Engineer: This site mixes greasy side chains, a strand backbone available for hydrogen bonds and a lysine-rich loop. How does a 65-residue minibinder satisfy all that? The target is a DUF3575 domain-containing protein.

Target sequence: MKTRLSARSCFFFCLVLNAIPSWAHEISKNLVIQTSPLSSWNDSFKKNKKDWEIQLKVGGWSHHKYKSDVKVDFNQSHNGLGIGLYKKVEELNILSKVFDAYSYELFYMKDSFRMGQVQASTTLYKRFDPNLPFMRRVELDLMFGVMSRSNGIADLQTGEIYSRERITFPFALPGLTWYVDDIMHFDLTHIPRVKGINNFPTTFVRAGFSF

Starting binder: DEFEDADQILDGPNLTVARRQISDDTTIFLIAFRGNDFRVTAKDKNPLAALIVALIEVFAIVASQ

The two are predicted to dock like this:
């Protein structure tokens, strides 16, 4: 009965305990959560004039593509947390001919040099719904926005980091979102090397939950 | 009573959230998620951060059932 949710529960608890910022744990101590019966009060909310889906983005893990003799110890576990608003595109506008959905997002994480990174973005999606076990939906993503993070300057052979200046810049990144089911998904993003922005091509994955 | 004083802020396929701001640092969220109703009292000056954490906790409760 609860078995179909136990793997998802275990993964969610592991993510929460290991992958979110410490400030989220502090807020949790000050919540009082009371259950109440699903009663007629919820029926007045069933009218859907706003069809935004809230998405919670958690964690963040990266792989930097470089030769094995690079000595810099890039941070590849980013402990991110973010929130997004996701909506399907209305059938009667020009965007619906190319993209099926869009979202707005704020995301915080530790970057590759262990400094804070904040980004605000809009993503356009093309949806494919195979409705298969563990693959409810797949989306091709085009994300664009503004990001503020560190720009690390380092000697790749010694691992010495000379500076971690903060830079803020617009970005556009392709990606893919894999929905395991209607609740849980993973975002995959590839970050090409851009001179002056990052040292190596990087693949980035994070977990997401839909509410 | 609390329902009537709350503003619906989210309405999705799995989730409905209404918010009632009590004071500068206290917010009540009424959250319906996958057939369960929750009343979450959050004492934090940042209601957006409080909502994010409340959703994490509500998901954890539902997932444990």

Analyst: Every structure and outcome here is computed, not measured in a lab. The starting binder pairs its fourth strand with a target strand and lays its helix on a hydrophobic surface. Each candidate is compared with the reference, the best design so far.

Engineer: Does I61->W, in the binder's helix, gain or lose affinity?

Analyst: It loses predicted affinity. I61 rests against target I33, and with tryptophan there is no reliable placement for the binder. The indole may be too bulky for that spot.

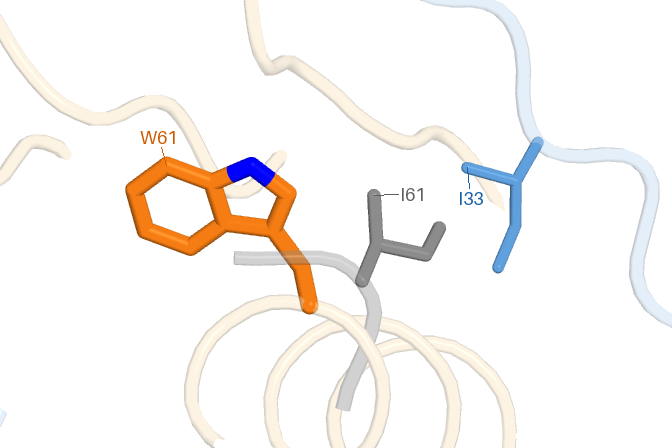
I61->W overlaid on the reference pose beside target I33, with the old side chain gray, the new one orange and the target blue. Each close-up shows one of several predicted models, with close polar atoms joined by dashes; the description keeps to bonds found in a majority of the models.

Engineer: If L55->A, also in the helix, were built, would it beat the reference?

Analyst: Probably not; it is predicted to fall short. L55 only grazes target I54 and F211, yet alanine leaves the binding mode uncertain. Those light contacts hardly explain it; perhaps leucine also supports the binder's fold.

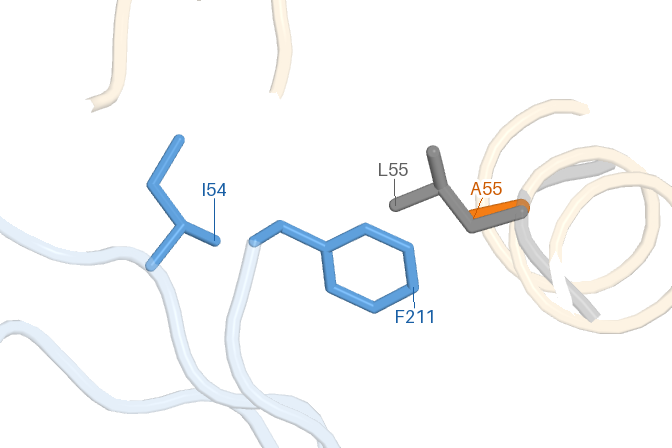
L55->A with target I54 and F211.

Engineer: Does T16->I, on the second strand, retain, exceed or fall short of the reference's binding?

Analyst: It is predicted to retain it. Either side chain lies against target F45, so replacing the hydroxyl with hydrocarbon seems to add little. T16 stays.

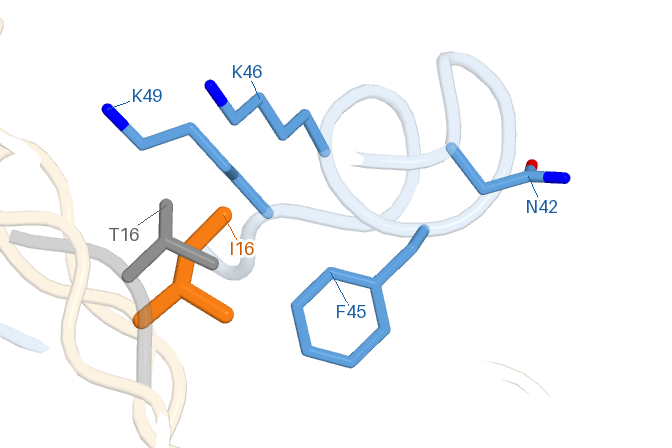
T16->I with target N42, F45, K46 and K49.

Engineer: How would L10->H, on the first strand, change engagement?

Analyst: It strengthens modelled engagement. Histidine keeps leucine's contact with target I54 and adds a hydrogen bond to the backbone of target F211, while binder D11 and P13 pick up contacts nearby. A ring that can both pack and hydrogen-bond may suit this edge. H10 is carried forward.

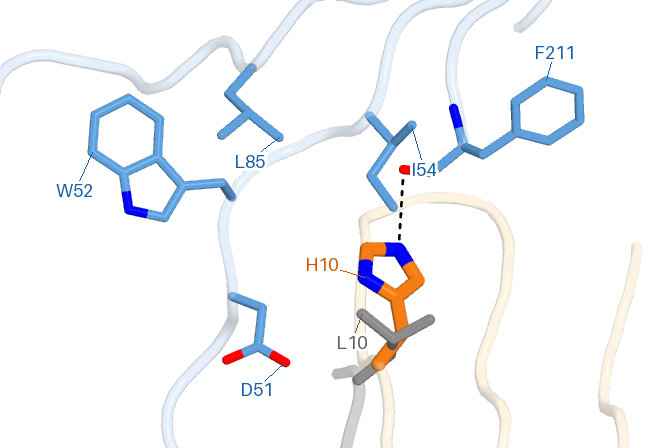
L10->H with target W52, I54 and F211.

Engineer: Stronger or weaker for A50->S, in the helix?

Analyst: Stronger, by prediction, and S50 joins the reference. Both residues merely brush target I27, so the local contact doesn't explain it. Binder I52 regains target L81 and I83, while H10 loses its new hydrogen bond. The helix may be seating differently.

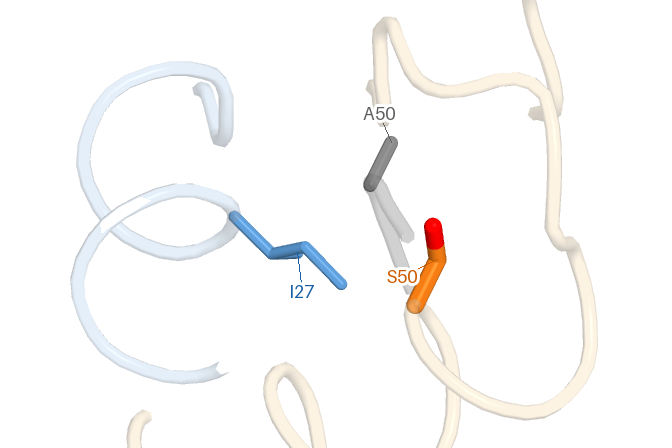
A50->S beside target I27.

Engineer: Does combining Q8->K, H10->F, D37->E and L48->P gain or lose affinity?

Analyst: It loses a great deal of predicted affinity. On the first strand, K8 adds a hydrogen bond to the backbone of target F45, while F10 keeps target I54 but drops W52. On the fourth, E37 preserves the backbone pairing with target S36 but loses the hydrogen bond to S39. In the helix, P48 gives up leucine's light touch on target I83 and L106, and binder I52 loses its packing. Proline may disturb the helix, but no swap can be blamed alone.

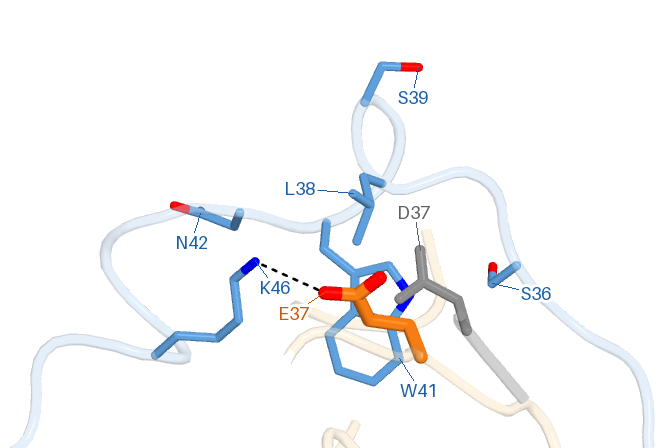
D37->E with target S36, L38, S39 and W41.

Engineer: Assuming T16->D were built, would it beat the reference?

Analyst: Probably not; it is expected to fall far short. T16 leans on target W41 in this reference, and aspartate leaves no dependable pose. Since isoleucine is tolerated, the added charge may be the trouble in this sequence, despite the target lysines nearby.

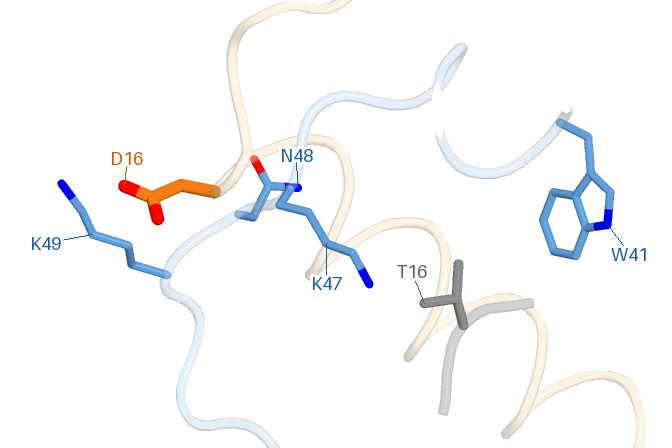
T16->D overlaid on the reference pose with target W41, K47, N48 and K49.

Engineer: Does F38->P, on the fourth strand, retain, exceed or fall short of the reference's binding?

Analyst: It falls far short in the prediction. F38 sits against target I33, within the stretch that pairs with the target's backbone, and the candidate has no trustworthy placement. Proline removes both the aromatic ring and a backbone NH, and probably distorts the strand.

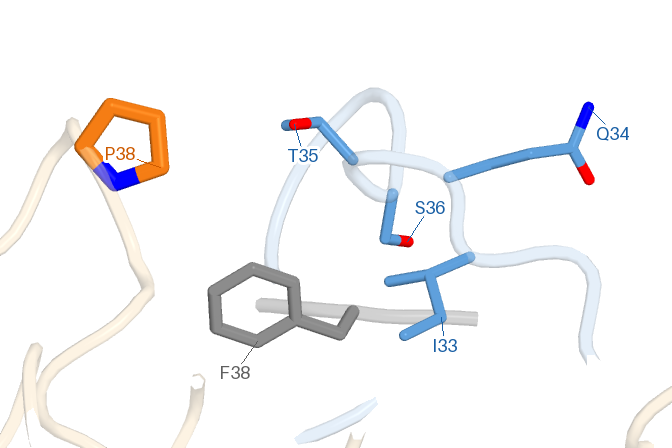
F38->P overlaid on the reference pose with target I33, Q34, T35 and S36.

Engineer: How would D11->R, T16->D, R19->L and I56->L together change engagement?

Analyst: They strengthen predicted engagement, and all four enter the reference. On the first strand, D11 has a hydrogen bond to the backbone of target N48. R11 instead lies along target F45, N48 and K50 and pairs with the backbone of D51; that packing may outweigh repulsion from K50. Position 16 moves from target W41 to F45, while position 19, on the second strand, makes no lasting contact either way. In the helix, position 56 trades target F12 and V16 for F13 and the target's own L56, keeping L81. Aspartate at 16 is therefore acceptable in this company, though this candidate cannot apportion credit.

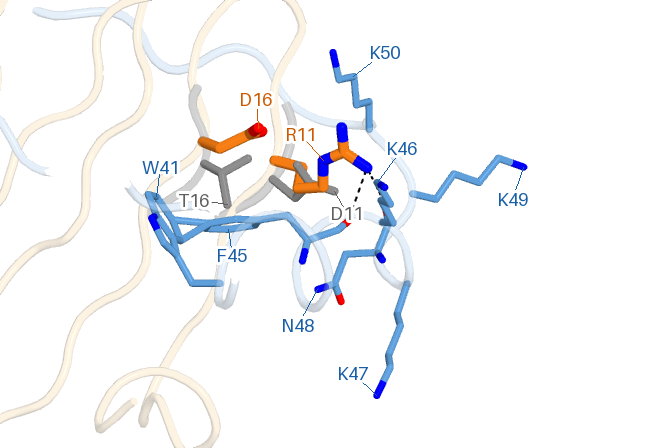
D11->R and T16->D with target W41, F45, N48 and K50.

Engineer: Stronger or weaker for L15->M, on the second strand?

Analyst: Neither; computed binding is about equal. Both side chains nestle against target I54 and F211, suggesting that either medium-sized hydrophobe serves. The reference keeps L15.

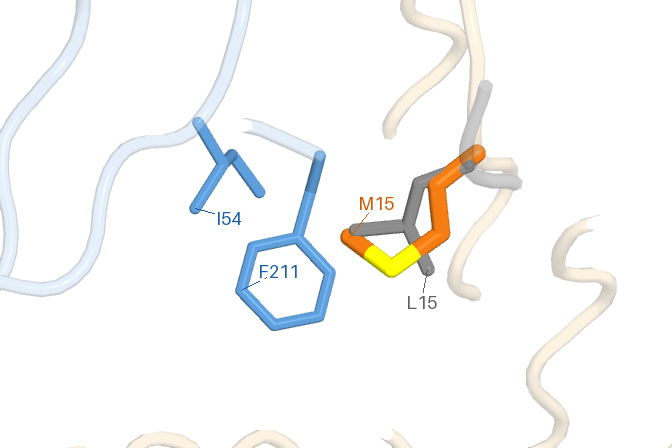
L15->M with target I54 and F211.

Engineer: Does the candidate with N14->E, A32->Y, G35->W and I52->Y gain or lose affinity?

Analyst: It loses predicted affinity heavily. In the reference's loops, N14 meets target F211 and G35 skims target M1 and K2. Third-strand A32 meets target W41, and helical I52 meets target L81 and I83. The candidate cannot be placed reliably. Three large aromatics could crowd the interface or the fold, but their effects can't be separated from each other or from the new charge.

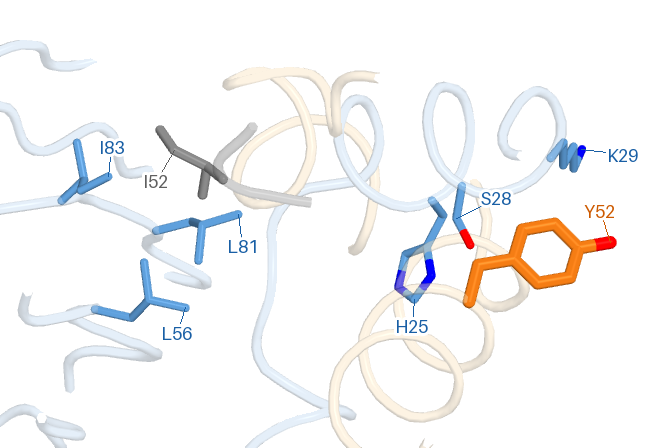
I52->Y overlaid on the reference pose with target L56, L81 and I83.

Engineer: If R11->D were built, would it beat the reference?

Analyst: Probably not; predicted binding is far weaker. Arginine's contacts around target F45 and K50 give way to an uncertain pose. This isolates R11 as important in the current sequence. Both candidates with aspartate at 11 and 16 fare badly, whereas D11 works alongside T16, so the two acids may be poorly tolerated together.

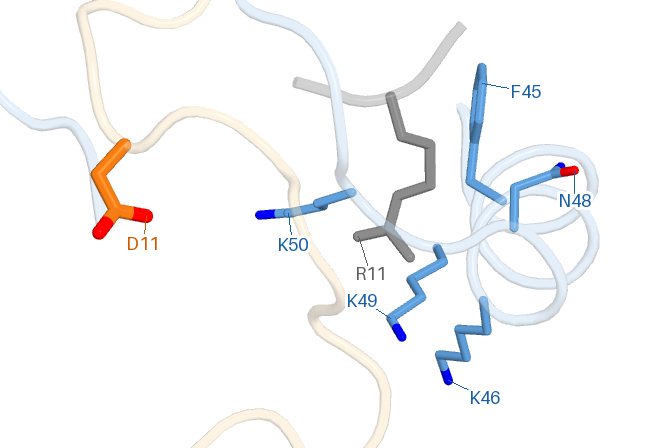
R11->D overlaid on the reference pose with target F45, N48 and K50.

Engineer: Does F33->S, on the third strand, retain, exceed or fall short of the reference's binding?

Analyst: It is predicted to fall short. F33 lies against target F211, whereas serine only grazes target L38 and N42. Binder H10 also loses a hydrogen bond to the backbone of target W52. A small hydroxyl presumably cannot replace the contact between two aromatic rings.

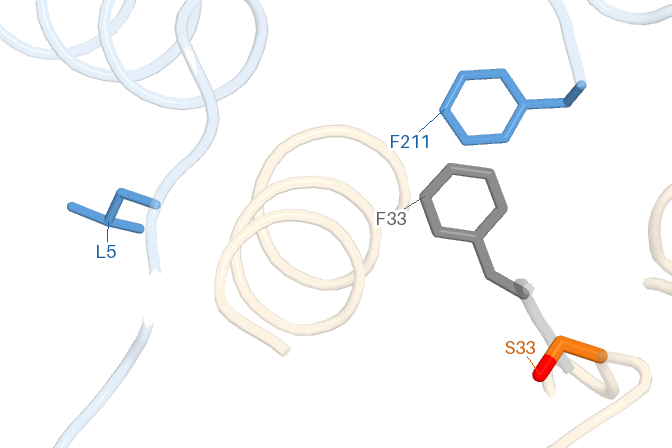
F33->S with target L5 and F211.

Engineer: How would I31->Q, A54->P, L56->Y and V62->H change engagement?

Analyst: They sharply weaken modelled engagement. Third-strand I31 lightly touches target L38 and W41. In the helix, A54 brushes target L31, binder L56 sits among target F13, L56 and L81, and V62 meets target L5. No convincing pose remains. A proline within the helix and more polar groups against greasy partners are both plausible causes, with neither isolated.

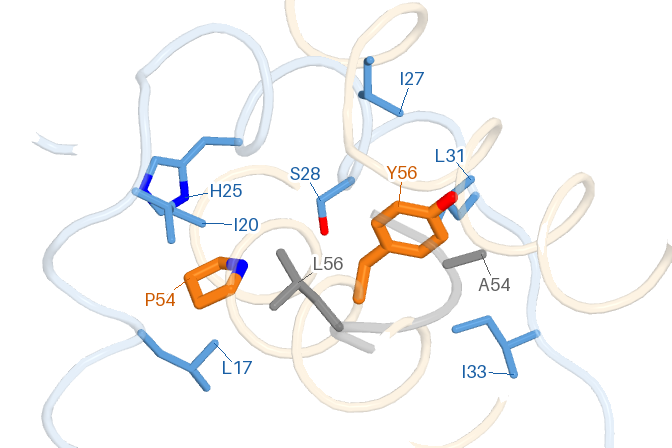
L56->Y and A54->P overlaid on the reference pose with target L17, I20, I27 and L31.

Engineer: Stronger or weaker for the binder's L56->Q alone?

Analyst: Much weaker, as modelled. Leucine's packing against target F13, L56 and L81 is replaced by glancing contacts with target C14, L17 and N18. The whole binder shifts, losing first-strand contacts too. Isoleucine and leucine both fit here, so the likely problem is burying a polar amide among hydrocarbons.

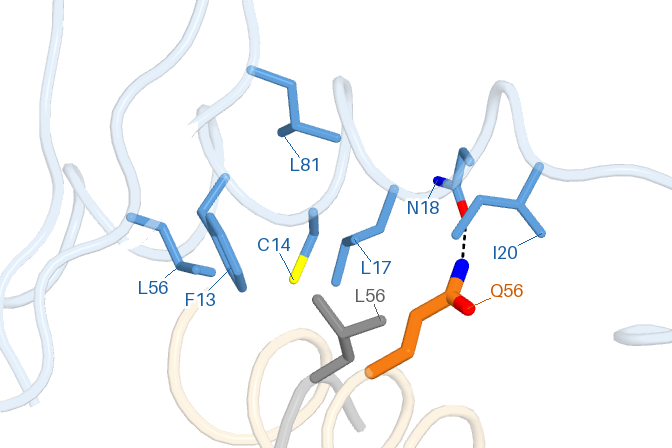
Binder L56->Q with target F13, C14, L17, N18, L56 and L81.

Engineer: Which design comes out best overall?

Analyst: The one carrying L10->H, D11->R, T16->D, R19->L, A50->S and I56->L. It is predicted to bind far better than the start, with a confidently modelled interface.

Final binder: DEFEDADQIHRGPNLDVALRQISDDTTIFLIAFRGNDFRVTAKDKNPLASLIVALLEVFAIVASQ

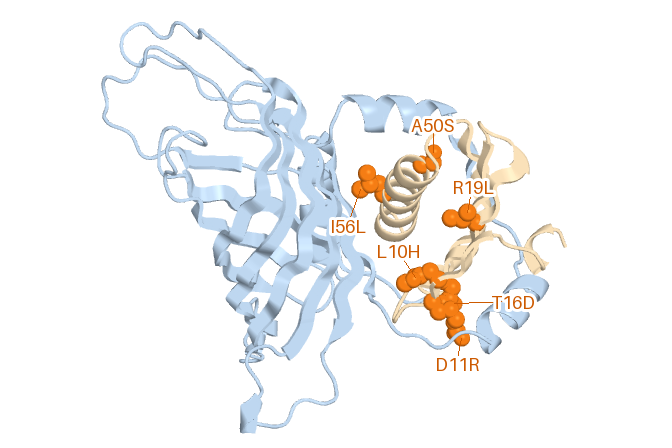
The final complex, with the target pale blue, the binder pale orange and side chains that differ from the start as orange spheres.

Engineer: So what does this target want from a binder?

Analyst: The predictions favor a regular strand at binder positions 37 to 43, paired with the target backbone from N30 to S36, with binder F38 against target I33. Beside it they favor an aliphatic helix face: I52, L55, L56 and I61, covering target F13, I33, L56, L81, I83 and F211.

Target F211 also suits an aromatic at binder position 33 and leucine or methionine at 15. On the first strand, the predictions favor histidine at 10, which packs and hydrogen-bonds, and arginine at 11, at least when 16 is aspartate. Serine is preferred to alanine at 50, for unclear reasons.

They disfavor proline in the pairing strand, glutamine at 56, tryptophan at 61, small residues at 33 or 55, and aspartates at both 11 and 16. Prolines in the helix and several added aromatics also look risky, though that evidence comes only from combined swaps.